Scientist: One glutamate on a strand of 8-oxo-dGTP diphosphatase meets both of the main elements our starting minibinder presents to it, a helix and a strand.

The target sequence is: MIRNVAIIILYDNKKRILLQHRKEDAERLPGYWGFFGGGIDEGETPEEAVRRETKEELNYELGNPKLIMVQEFKGKHHDGTKYVFVEKYNPSKKLKLCEGQGMKWVLLNETKLLKIVDHDIEVLGYIKDKF

The starting binder is: MASLRIDFSDLRSLPPEERERVRRRIERVLNEIIDYLVSKNGGSEIIAVPRVTPVKSPDDGRVRKVRVHLKVYYNDGESEREILITLA

How do they fit together?

Colleague: The structures and binding outcomes here are all computational predictions, not measurements. That glutamate is target E72. The binder's fourth strand pairs with the backbone of target I68, V70 and E72, while its first helix reaches from E72 across to target E47.

Scientist: The first candidate is R25K/T86Y. In the binder, helix residue R25 forms a salt bridge with target E72, and strand residue T86 pairs with target V70 and E72 and rests against Q71. What happens?

Colleague: The modelled interaction gets weaker, and no reliable pose emerges. Lysine may reach E72 less well, or tyrosine may crowd the strand, but the two can't be separated.

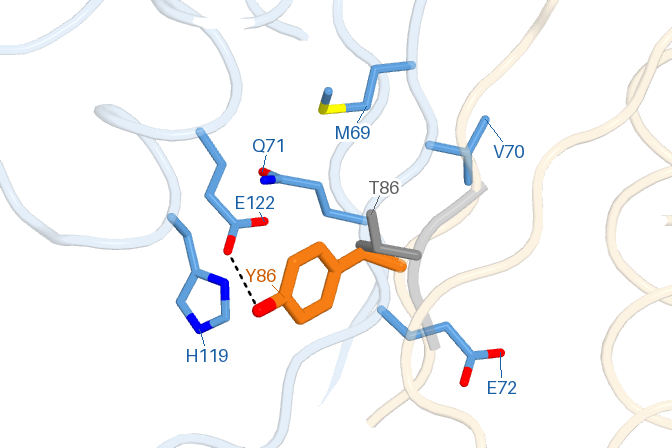
T86Y near target M69, Q71 and E122, with the old side chain gray, the new one orange and target residues blue. In every panel, a dashed line is a polar contact in that particular model; the text counts only contacts that most of the models share.

Scientist: And P58G, at a loop proline with no lasting target contact?

Colleague: Predicted affinity is essentially unchanged. Glycine makes no stable contact either, so the starting binder remains the working design.

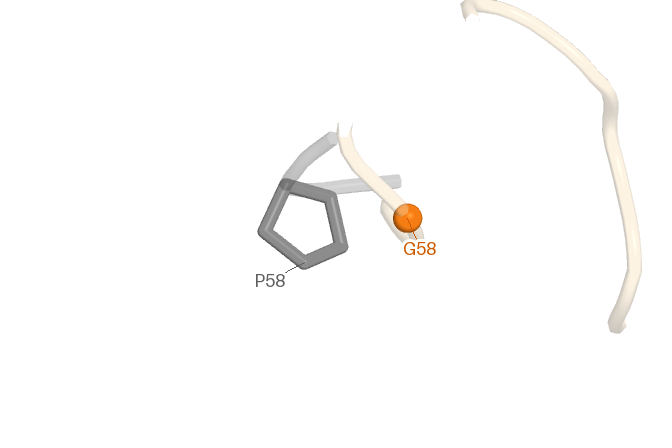
P58G with the old binder overlaid on the new pose, and no target residue near enough to draw.

Scientist: L87E changes a strand leucine that only grazes target E72.

Colleague: That brings a large predicted gain and becomes the working design. E87 merely brushes target E72 and E122, which doesn't explain the result. The helix contacts also change: binder E32 and I33 now pack against target Y83, and Y36 loses its hydrogen bond to target E47.

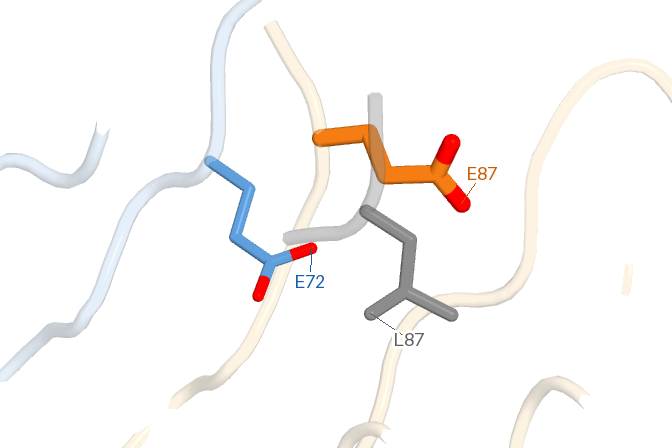
L87E beside target E72.

Scientist: What about Y36S/I83V? Helix residue Y36 now lies against target K66, L67 and F85 and bonds to the L67 backbone. Strand residue I83 touches target L67, I68 and M69.

Colleague: It ranks worse. S36 hydrogen-bonds to target E47, and V83 keeps only I68. Shrinking both side chains probably leaves the hydrophobic patch around L67 poorly covered.

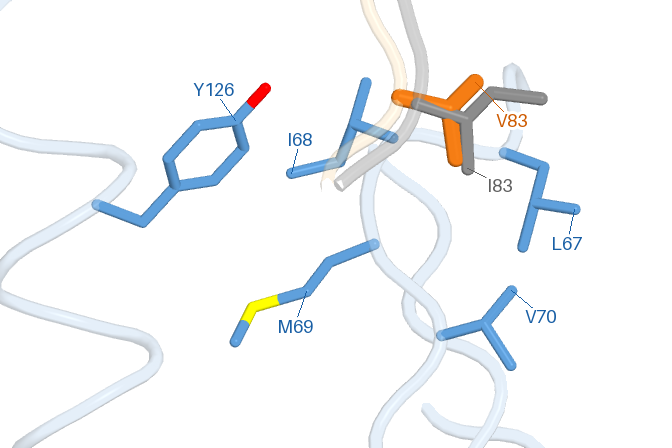
I83V against target L67, I68 and M69.

Scientist: In S39R/T86R, the helix serine hardly reaches target E47, and T86 still pairs with the target strand.

Colleague: Predicted affinity falls sharply. The binder has no dependable pose, so contacts can't tell us which arginine is responsible.

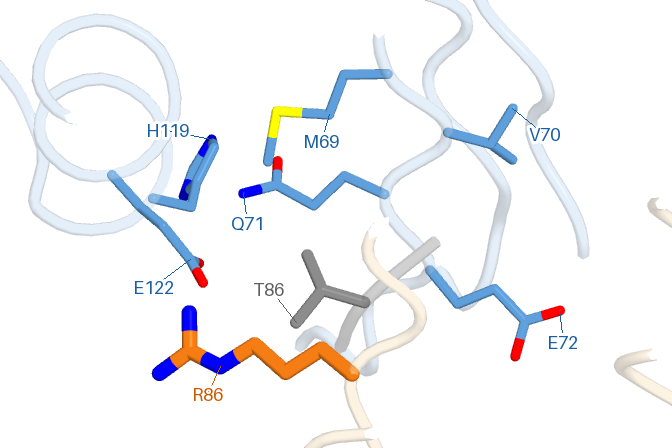
T86R overlaid on the earlier pose, near target M69, Q71 and E122.

Scientist: Take R25H/E32V/S39R. R25 bridges to target E72, helix residue E32 packs and hydrogen-bonds with target Y83, and S39 skims target E47.

Colleague: A large predicted loss. H25 touches E72 without a salt bridge, V32 packs against target P46 and Y83, and R39 finds no regular partner. Binder K65 also loses its bridge to target E122. The missing charge pairs may be the cost.

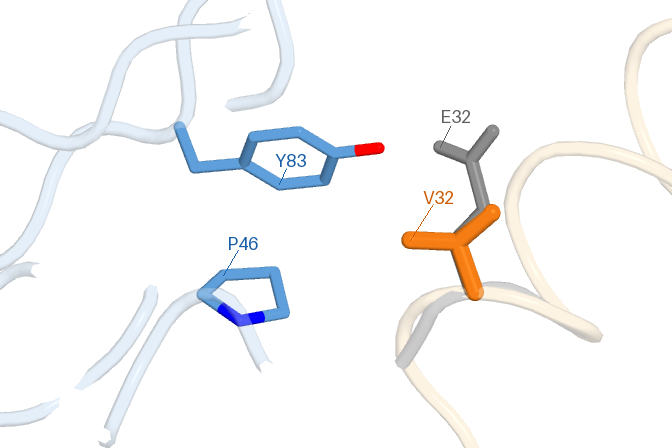
E32V next to target P46 and Y83.

Scientist: And E32V/S39R alone, replacing the same contacts with target Y83 and E47?

Colleague: This is predicted to improve binding, and it becomes the working design. V32 sits against target P46 and Y83, plausibly a good nonpolar match for those rings. R39 takes over the bridge to target E47 from binder K40, though it lies near the positive target R51. The two mutations share the credit, and the comparison implicates R25H in the previous loss.

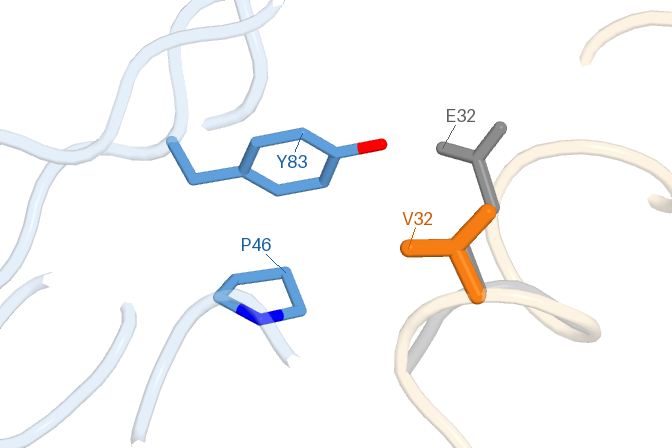
E32V with target P46 and Y83.

Scientist: What does I83V do by itself, where isoleucine touches target L67, I68 and M69?

Colleague: The modelled interaction gets much weaker. Valine keeps I68 and M69 but loses L67, and binder Y36 gives up its bond to the L67 backbone. One methylene group apparently matters to how strand and helix pack together here.

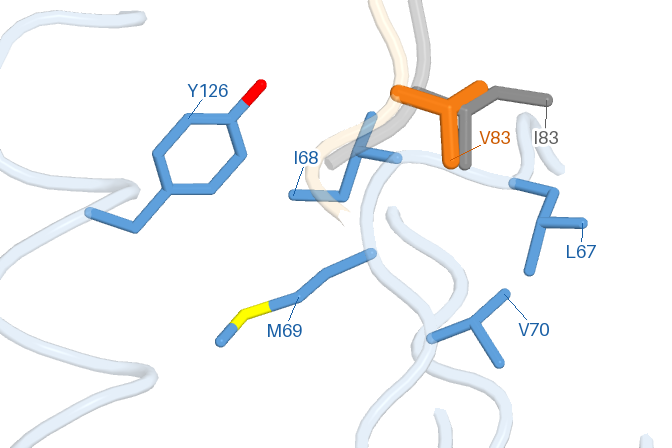
I83V beside target L67, I68 and M69.

Scientist: Now V29I/Y36S/A88N. Helix residue V29 touches target V70, and Y36 covers target K66, L67 and F85. The terminal A88 pairs with target E72 and contacts Q71, F73 and H119.

Colleague: Predicted affinity rises, making this the working design. I29 reaches both target V70 and E72, and S36 sits against target T45. N88 keeps the E72 pairing and F73 contact and adds a hydrogen bond to the target K74 backbone. Binder R39 switches from target E47 to E48 and bonds to the G43 backbone. The helix may settle better around a smaller residue, but no mutation is isolated.

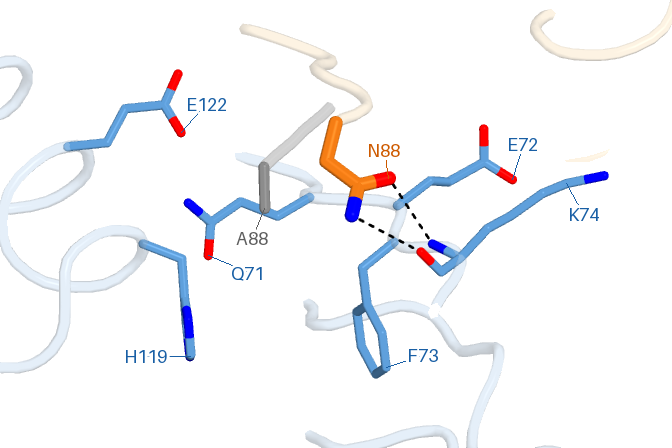
A88N near target E72, F73 and K74.

Scientist: I85P alters a strand residue that leans on target V70.

Colleague: It ranks far worse, with no trustworthy pose. Proline lacks an amide hydrogen and restricts the backbone, so it probably distorts the pairing strand.

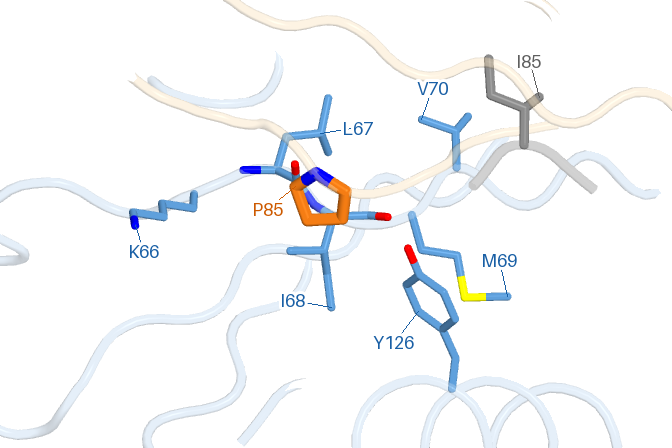
I85P overlaid on the earlier pose, near target I68, M69 and V70.

Scientist: How does A2N/I46V/T86R fare? A2 and I46, on the binder's first and second strands, have no persistent target contact. T86 pairs with target V70 and E72.

Colleague: It is predicted to impair binding. N2 and V46 stay off the interface. R86 keeps the pairing, packs against target M69 and Q71, and bridges to target E122. Those added contacts don't explain a loss, and the other mutations could affect the fold.

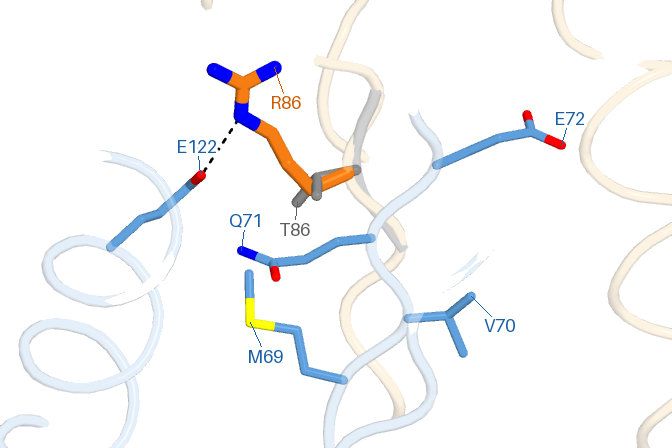
T86R among target M69, Q71 and E122.

Scientist: E82D/L84P is on the fourth strand. E82 bridges to target K130, while L84 pairs with target I68 and V70 and packs against M69 and Y126.

Colleague: The modelled interaction gets weaker. The shorter D82 loses K130. P84 retains the packing and the V70 bond but loses the bond to I68, as expected without an amide hydrogen. Either loss could contribute.

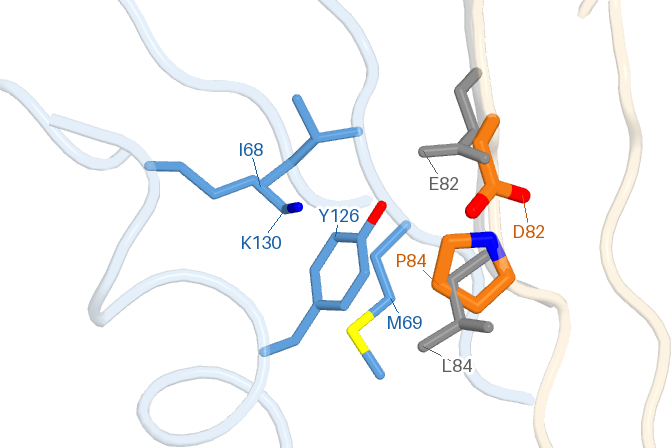
L84P and E82D near target I68, M69, Y126 and K130.

Scientist: What of I83V/T86R, with I83 currently against target I68 and M69, and T86 paired with target V70 and E72?

Colleague: Predicted affinity falls steeply. V83 touches target L67 and M69 but leaves I68, and R86 again bridges to target E122. That bridge evidently can't rescue the pair, and valine's lone result suggests it bears some of the cost.

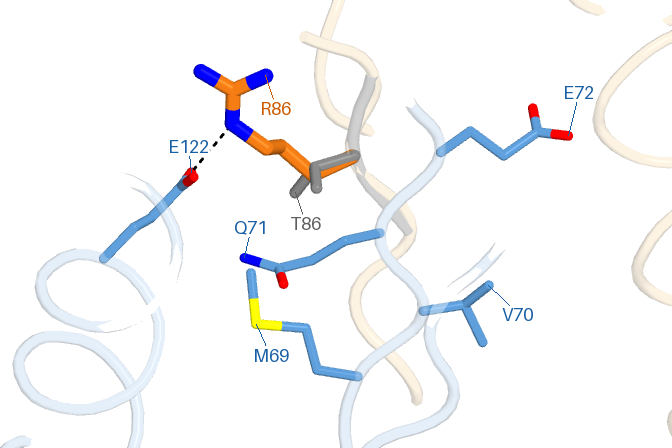
T86R near target M69 and E122.

Scientist: T86N changes only that threonine, whose contacts are the backbone bonds to target V70 and E72.

Colleague: A predicted loss. N86 keeps both bonds and adds one to target E122, while binder N88 loses its bond to target K74. Threonine's branched side chain favors a strand conformation, which may matter more than a new polar contact. That would fit the tyrosine and arginine candidates too.

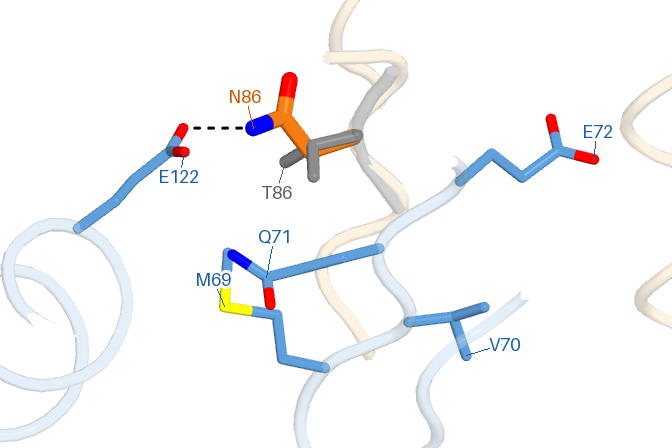
T86N near target V70, E72 and E122.

Scientist: R25H/E82D/T86R changes the residues bridging to target E72 and K130, along with the strand-paired threonine.

Colleague: That ranks much worse. H25 hydrogen-bonds to E72, D82 scarcely reaches K130, and R86 bridges to target E122. Trading two salt bridges for one, while giving up threonine, is a plausible cause.

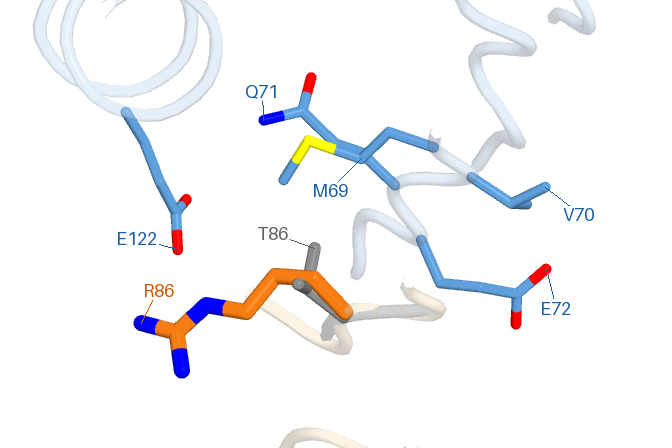
T86R alongside target M69, Q71 and E122.

Scientist: Consider I29V/V32Y/E82I. I29 touches target V70 and E72, V32 touches target P46 and Y83, and E82 bridges to target K130.

Colleague: There is a large predicted loss, and the pose moves. V29 nearly loses its partners, Y32 still contacts P46 and Y83, and I82 packs against target L67 with no salt bridge. Binder R39 loses its bond to target G43, and binder R21 and R25 approach the like-charged target K74. The bulky tyrosine may displace the helix, though all three mutations could contribute.

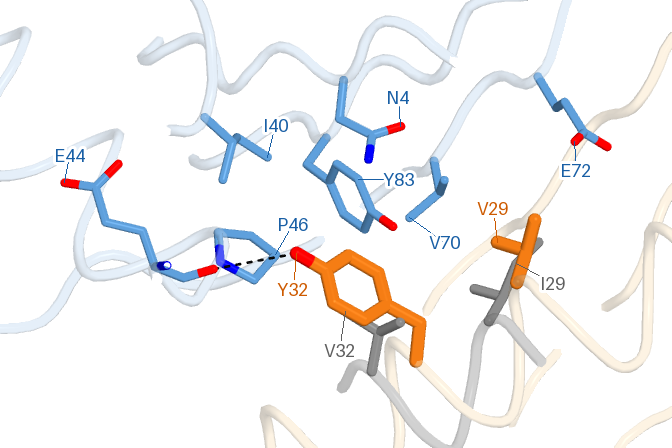
V32Y and I29V near target P46, V70, E72 and Y83.

Scientist: E87L restores the original leucine, where glutamate just brushes target E72.

Colleague: Predicted affinity holds about level, so the working design keeps E87. L87 packs against E72, while binder N88 loses its bond to target K74. Glutamate's earlier advantage seems to depend on the rest of the binder.

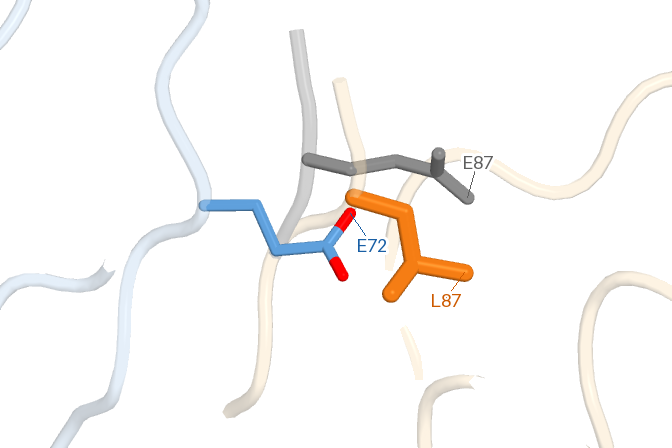
E87L next to target E72.

Scientist: And R25H/E87L, changing both the salt bridge and the glancing contact with target E72?

Colleague: It ranks about the same too. H25 packs and hydrogen-bonds with E72, L87 makes little contact, and binder R28 gains a bond to target T81. Histidine looked costly alongside E32V/S39R, where it made no hydrogen bond to E72, so that bond may help it substitute here, although it wasn't enough alongside E82D/T86R.

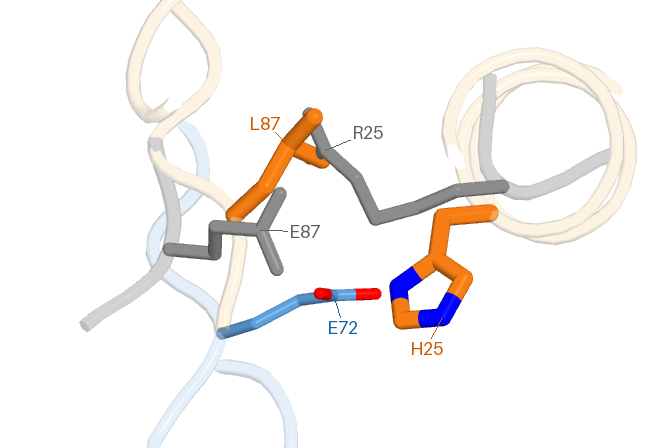
R25H and E87L around target E72.

Scientist: What about E87Q, removing the charge from the residue that skims target E72?

Colleague: There is no clear predicted change. Q87 only grazes target E72 and K74, suggesting this position now contributes little directly. The working design stays.

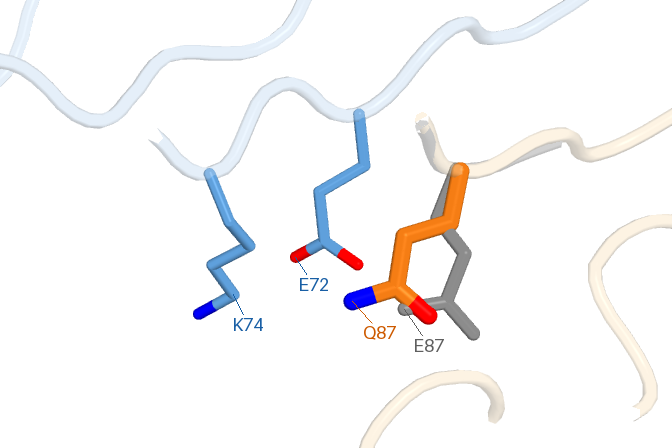
E87Q near target E72 and K74.

Scientist: Which design comes out best overall?

Colleague: The one carrying V29I/E32V/Y36S/S39R/L87E/A88N. It ranks far better than the start, and its interface is modelled with confidence.

Its sequence is: MASLRIDFSDLRSLPPEERERVRRRIERILNVIIDSLVRKNGGSEIIAVPRVTPVKSPDDGRVRKVRVHLKVYYNDGESEREILITEN

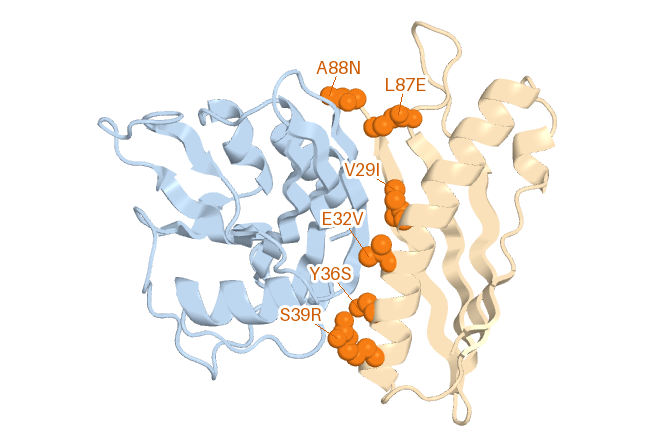
The final complex, with the target pale blue, the binder pale orange and side chains that differ from the start as orange spheres.

Scientist: So what does this target want from a binder?

Colleague: The predictions favor an unbroken strand, with binder L84, T86 and N88 pairing along target I68, V70 and E72. They favor isoleucine at binder 83 against target I68 and M69, threonine at 86, and hydrophobic residues at 84 and 85 to cover target M69, Y126 and V70.

On the helix, they favor aliphatic side chains: I29 against target V70, V32 against target P46 and Y83, and I33 against target L67. Small S36 fits by target T45, although the gains at 29, 32, 36, 39 and 88 all come in combinations.

Around that core, long charged side chains meet opposite charges. Binder R25 and R28 pair with target E72, R39 with target E48, K40 with target E47, K65 with target E122, and E82 with target K130. Binder position 87 accepts glutamate, glutamine or leucine in the final setting.

The predictions argue against proline in the pairing strand, valine at 83, and giving up T86 to reach target E122. Candidates that replace E82 or put tyrosine at 32 also rank worse, though always with other mutations present.